An arginine in a loop of profilin-1, an actin-binding protein from Caenorhabditis elegans, offered a binder a positive charge, a long side chain to lie against and a backbone open to hydrogen bonds. Neighboring strands and helices completed the site, which a nanobody engaged.

Target sequence: MSGWNAYIDTMTAAAPSIKRCAIVGAADGSVWARTEADNVFKASEEELKTFVALFNDVTQVPAKGADIEGVHYVVPRTEESLIFGKKENTGFFAVKTKSAVLIAVYEGPNEVAAQVRKAVESMQTYLNNAGY

Starting nanobody: EVQLVESGGGLVQAGGSLRLFCAASGFTFSDYSMAWLRQAPGKRREWVAMITYAGNFDYADSVKDRFTISRDNAKNTVSLQMNSLKPEDTAIYFCAAFASFESGDTELYDHWGQGTQVTVSS

The two are predicted to dock like this:
Amino acid sequence: MSGWNAYIDTMTAAAPSIKRCAIVGAADGSVWARTEADNVFKASEEELKTFVALFNDVTQVPAKGADIEGVHYVVPRTEESLIFGKKENTGFFAVKTKSAVLIAVYEGPNEVAAQVRKAVESMQTYLNNAGY
Amino acid sequence: EVQLVESGGGLVQAGGSLRLFCAASGFTFSDYSMAWLRQAPGKRREWVAMITYAGNFDYADSVKDRFTISRDNAKNTVSLQMNSLKPEDTAIYFCAAFASFESGDTELYDHWGQGTQVTVSS
């Protein structure tokens, strides 16, 4: 278990409320790594291609929401390189690096969302500094 | 000074309706996505409905098809129409504004109202 899978393990260890996550190519949504086994991240190639394209203009996302793993999320907030989606007691944070998009799907109350955001933003910074 | 002030709560019979209002002041209301949350006695505060600054919305499954969230940016208000009320809807209802995330703030909501009591009798 090496390469990009180690970054998946790092994020899930940093925020245990992350149920599923993935690292995908920013240009085309290709899966570089994802949670597997009992917590497999299940998103189609077509869905991921559409999802990463949202970062081309994040200001449009709150009007239409975002879909990941066949789940529609309302997007109450975006930043240039961050999309936050919410559905019930679940949500996601997605952040863009130079080459990739990190997606983390979590469950839990408001307090755990902050932990998830911190974990994905820390990895975003690390990958950007590494040239990705 | 930022304020969110809820109103419209009260006592209602099961099957009845109430309309809650949240009046906002002290910030640019039209830039914020808004939510209603509720807290029943002895329970955690739970999300009920949200509406983005662009008008997209969603509801908790327990209130879907009975509750309708709306906003009026001209009046700086968000409202919650509650129909077909049940005793389990009894709670303090809070209006909240989603966090901006601009200053590294990790809180999900920047501003909260004081809450308004809704009591549904059988």

All structures and effects on binding described here were computed, not measured. Residues are numbered sequentially along each chain rather than by an antibody scheme.

In silico, Ser33Lys in the binder's CDR1 sharply lowered affinity relative to the starting design. The serine had rested against target Pro76 and hydrogen-bonded to its backbone. With lysine, the complex could not be placed reliably, perhaps because a long, charged side chain did not fit there.

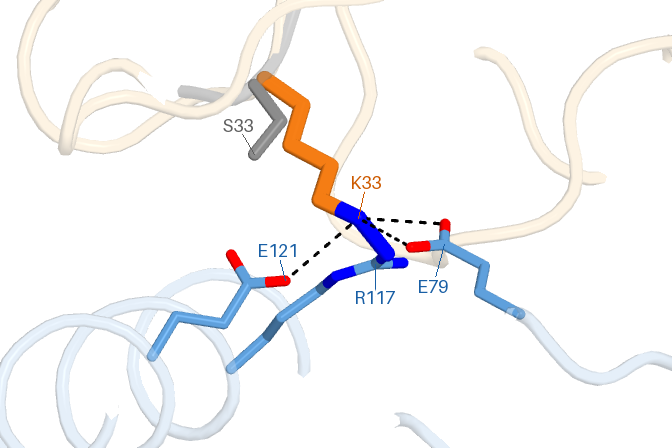
Ser33Lys with the earlier binder superimposed, showing the old side chain in gray, the new one in orange and target Glu79, Arg117 and Glu121 in blue. In every panel, a dashed line is a polar contact in that particular model; only those that persist from model to model count as bonds in the text.

For the CDR3 variant Phe101Tyr, the predicted strength of binding probably shrank. The phenylalanine had lain against target Arg77, Phe84 and Arg117. An added hydroxyl can be costly to bury, but the variant's structure was too uncertain to confirm that explanation, and the starting design remained the current lead.

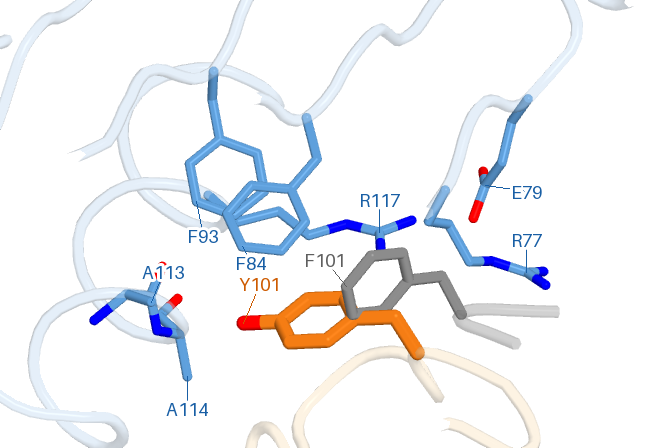
Phe101Tyr with target residues including Arg77, Phe84, Phe93 and Arg117.

Binding was next modelled for Thr52Ser in CDR2, which helped greatly. Serine kept the hydrogen bond to the backbone of target Pro62 and leaned on that proline, whereas threonine had leaned on Pro76. Binder Asn56 gained a hydrogen bond to the backbone of target Lys64, and binder Trp47 reached target Lys87, although binder Phe101 left target Arg77 and Phe84. Removing a methyl group may have let CDR2 settle more comfortably. This variant became the current lead.

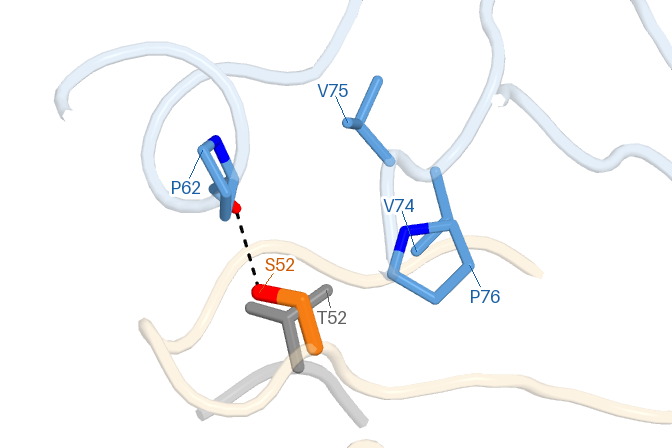
Thr52Ser with target Pro62, Val74, Val75 and Pro76.

After Ser33Phe and Phe101Tyr together, the binder was expected to bind far more loosely. In the current lead, Ser33 still met target Pro76, while Phe101 lay against target Phe93, Ala113, Ala114 and Arg117. No dependable structure emerged for the pair. Crowding at position 33 would fit both this result and the lysine one, though the tyrosine may have contributed.

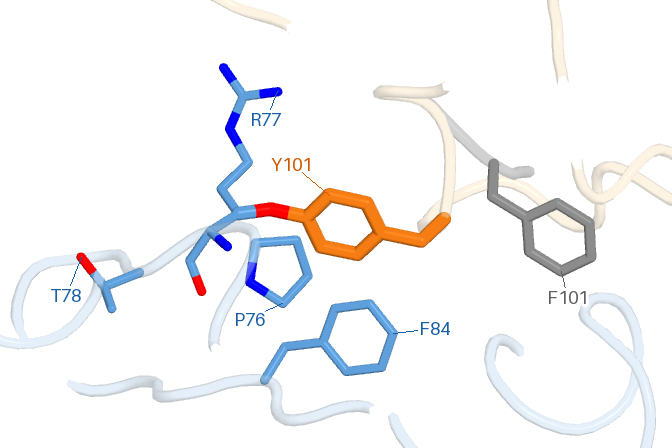
Phe101Tyr in the double variant, with the earlier binder superimposed and target Pro76, Arg77, Thr78 and Phe84.

Asp58His in CDR2 with Leu108Asn in CDR3 cut the computed affinity severely. Asp58 had formed a salt bridge with target Lys87 and touched His72, and Leu108 had contacted target Phe84, Lys86 and Asn110. The pair removed both a negative charge and a hydrophobic side chain, and left no trustworthy model from which to apportion the loss.

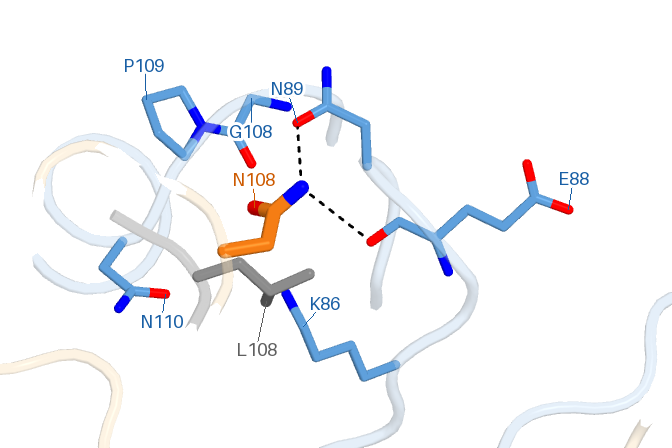
Leu108Asn with the earlier binder superimposed and target residues including Lys86, Glu88 and Asn110.

For the variant carrying Tyr53Met and Leu108Gly, predicted binding strength fell steeply. In CDR2, methionine touched target Pro62 as tyrosine had. Glycine, lacking a side chain, gave up target Phe84 and Lys86 and only grazed Asn110. The binder shifted, and its Ser33 lost the hydrogen bond to target Pro76. Lost packing and a floppier CDR3 were plausible causes, but neither substitution was tested alone.

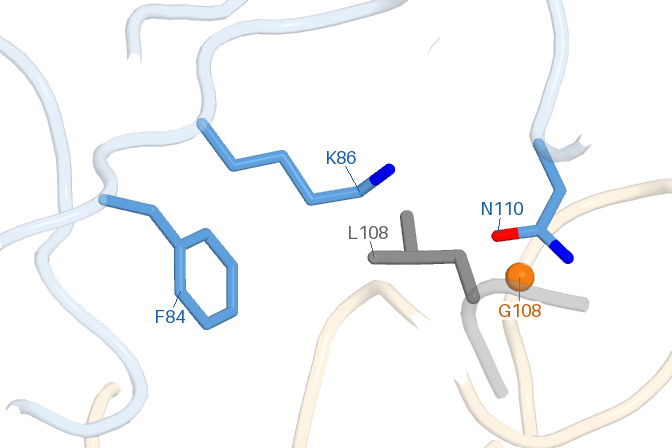
Leu108Gly with target Phe84, Lys86 and Asn110.

Binding was computed for Ala99Asp with Leu108Asp, both in CDR3, and the pair helped. Position 99 kept its backbone hydrogen bond to target Arg77. Asp108 surrendered the leucine's contacts with target Phe84 and Lys86 but hydrogen-bonded to Asn110, so a hydrophobic residue was evidently not essential there.

Elsewhere in the loop, Glu102 gained a backbone hydrogen bond and Glu107 a salt bridge, both with target Arg77. Binder Ser100 took over from Ser33 in bonding to the backbone of target Pro76, while binder Phe101 withdrew from target Phe93 and Ala113. A closer hold on the arginine's loop may explain the gain. Both substitutions were carried forward.

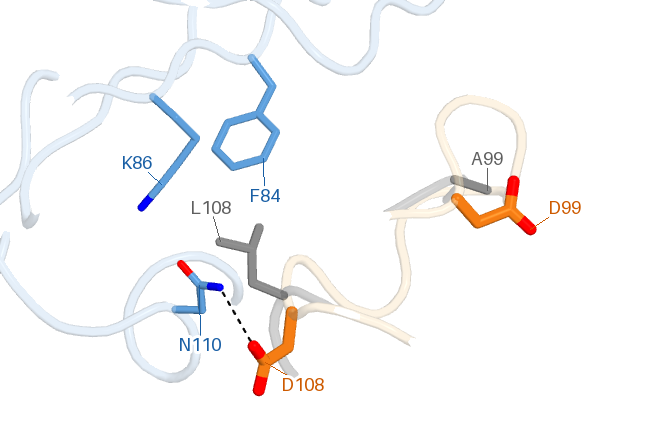
Leu108Asp and Ala99Asp with target Phe84, Lys86 and Asn110.

After Ala54Met and Asn56Glu in CDR2, the binder was predicted to bind about as before. Methionine met the same target residues as alanine, Pro62 and Ala63. Glutamate preserved the asparagine's hydrogen bond to target His72 and added packing against Gly65 and His72, but lost the bond to the Lys64 backbone. These changes may have balanced out, and neither substitution was kept.

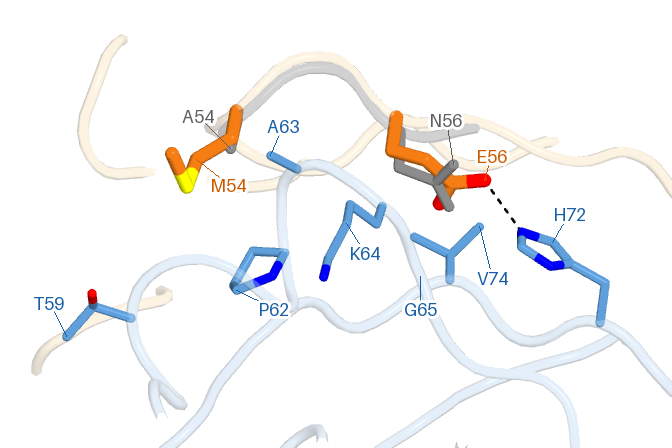
Asn56Glu and Ala54Met with target residues including Pro62, Ala63, Lys64, Gly65 and His72.

In silico, Asn56Arg alone lowered affinity drastically. Asparagine had fitted against target Ala63, Lys64 and His72, whereas arginine yielded no credible binding arrangement. Since glutamate had been tolerated, the likely trouble was arginine's greater bulk or its positive charge near the target's lysine.

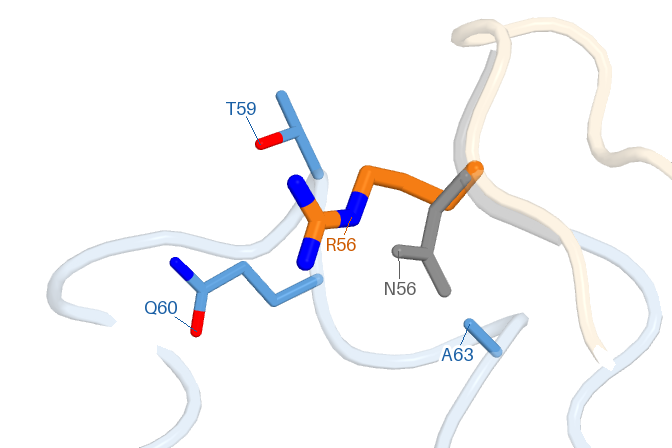
Asn56Arg with the earlier binder superimposed and target Thr59, Gln60 and Ala63.

For the CDR2 variant Phe57Val, the modelled strength of binding shrank greatly. Both side chains only brushed target His72 and Val74, so direct contacts did not explain the result. The binder moved, parting its Trp47 from target Lys87 and its Ser33 and Met50 from target Pro76. The ring may have supported the nanobody's own shape.

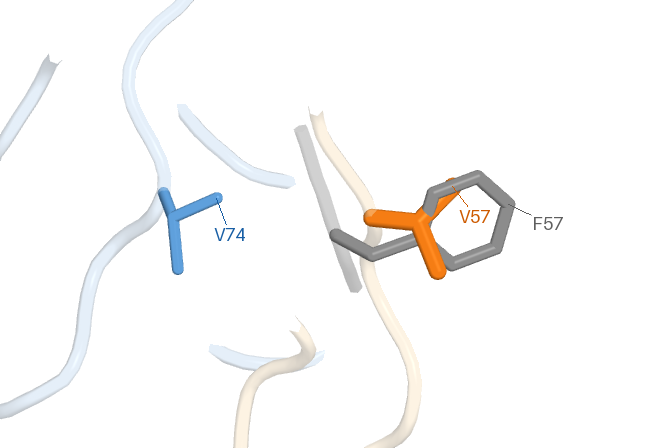
Phe57Val with target Val74.

Binding was evaluated for Asn56Asp with Glu107Tyr, which together improved the prediction. Asp56 stayed against target Ala63 and Lys64 and kept the hydrogen bond to His72, though not the one to the Lys64 backbone. In CDR3, Glu107 had made salt bridges with target Arg77 and Arg117 while lying on the hydrophobic Phe84, Phe93 and Ala113. Tyrosine covered the same patch, packed against both arginines and hydrogen-bonded to Arg117, as the backbone of binder Gly104 now did too.

An aromatic ring plausibly suited that patch better than a carboxylate, and an acid may have suited the surroundings of target Lys64, but their shares could not be separated. The pair entered the current lead.

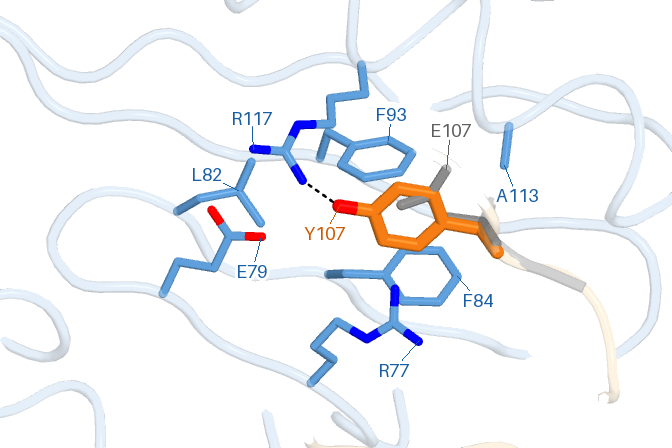
Glu107Tyr with target residues including Arg77, Phe84, Phe93, Ala113 and Arg117.

After Phe98Val in CDR3, the binder was expected to bind more loosely. Phenylalanine had spanned target Pro76, Arg77 and Phe84, while valine, apparently too short, made no lasting contact. The hydrogen bonds from binder Asp99 to target Arg77 and from binder Asp108 to target Asn110 also disappeared, and new contacts in CDR1 and CDR2 did not compensate.

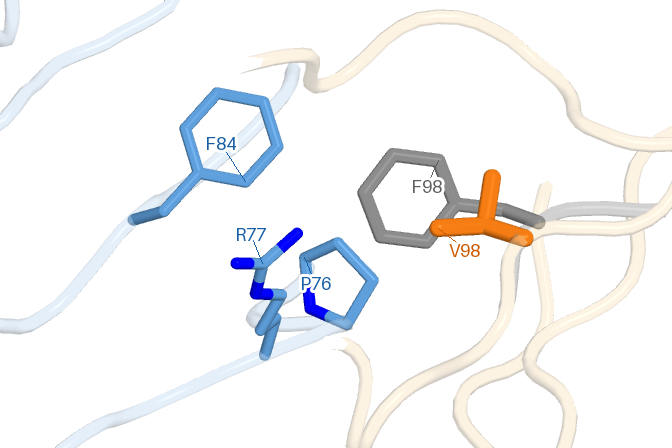
Phe98Val with target Pro76, Arg77 and Phe84.

Tyr53Phe left the computed affinity essentially unaltered. Either ring rested on target Pro62, suggesting that the hydroxyl contributed little. Binder Asp56 gained a hydrogen bond to the backbone of target Gly65 without evident benefit, and the current lead kept its tyrosine.

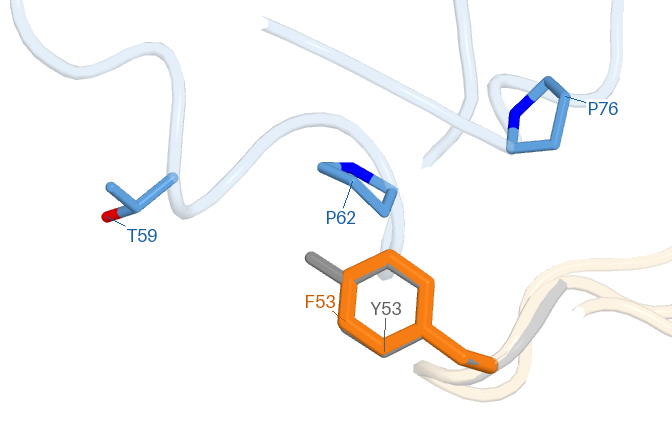
Tyr53Phe with target Thr59, Pro62 and Pro76.

For the variant combining Glu102Gln and Tyr107Ile, the predicted strength of binding held about steady. Position 102 exchanged its salt bridge with target Arg77 for a backbone hydrogen bond. Isoleucine lost the tyrosine's contact with target Arg77 and its hydrogen bond to Arg117, yet still covered Phe84, Phe93, Ala113 and Arg117. Nonpolar coverage may therefore have mattered more than aromaticity. The pair was not adopted.

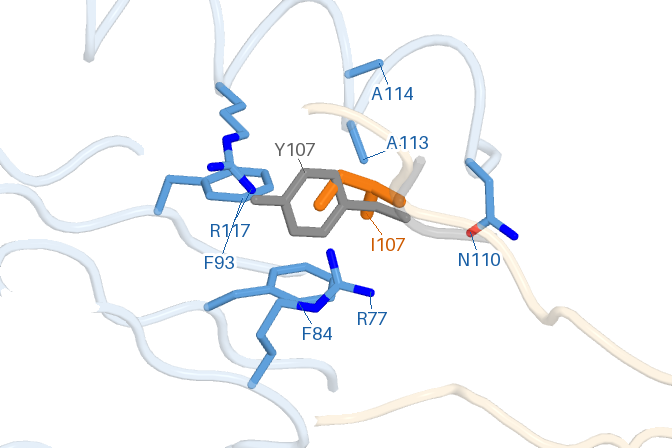
Tyr107Ile with target residues including Arg77, Phe84, Phe93, Ala113 and Arg117.

The best design in the series carried Thr52Ser, Asn56Asp, Ala99Asp, Glu107Tyr and Leu108Asp. It ranked far above the start in predicted binding, and its interface was modelled with confidence.

Final nanobody: EVQLVESGGGLVQAGGSLRLFCAASGFTFSDYSMAWLRQAPGKRREWVAMISYAGDFDYADSVKDRFTISRDNAKNTVSLQMNSLKPEDTAIYFCAAFDSFESGDTYDYDHWGQGTQVTVSS

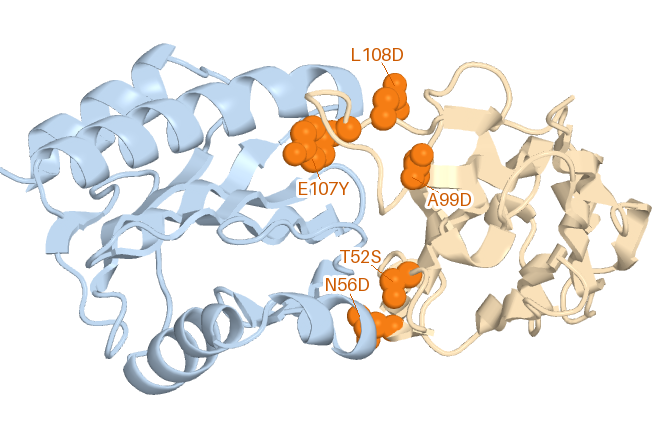
The final complex, with the target in pale blue, the binder in pale orange and side chains that differ from the start as orange spheres.

Overall, the predictions favored a CDR3 that held target Arg77 through backbone hydrogen bonds and covered the hydrophobic surface nearby. That meant a large ring at binder position 98, against target Pro76 and Phe84, and tyrosine or isoleucine at 107, over target Phe84, Phe93 and Ala113. Aspartate at binder position 108, bonded to target Asn110, was favored in company with Asp99. In CDR2, the preferences were a small serine at 52 and either aromatic ring tested at 53, both against target Pro62, with an acid or amide at 56 to bond with target His72. Binder Asp58 and the framework's Asp61 supplied negative charge for target Lys87.

The predictions disfavored bulky residues at binder position 33, arginine at 56, valine in place of Phe57 or Phe98, and probably tyrosine at 101. Asparagine or glycine at 108 and histidine at 58 also fared badly, although each was seen only alongside another substitution.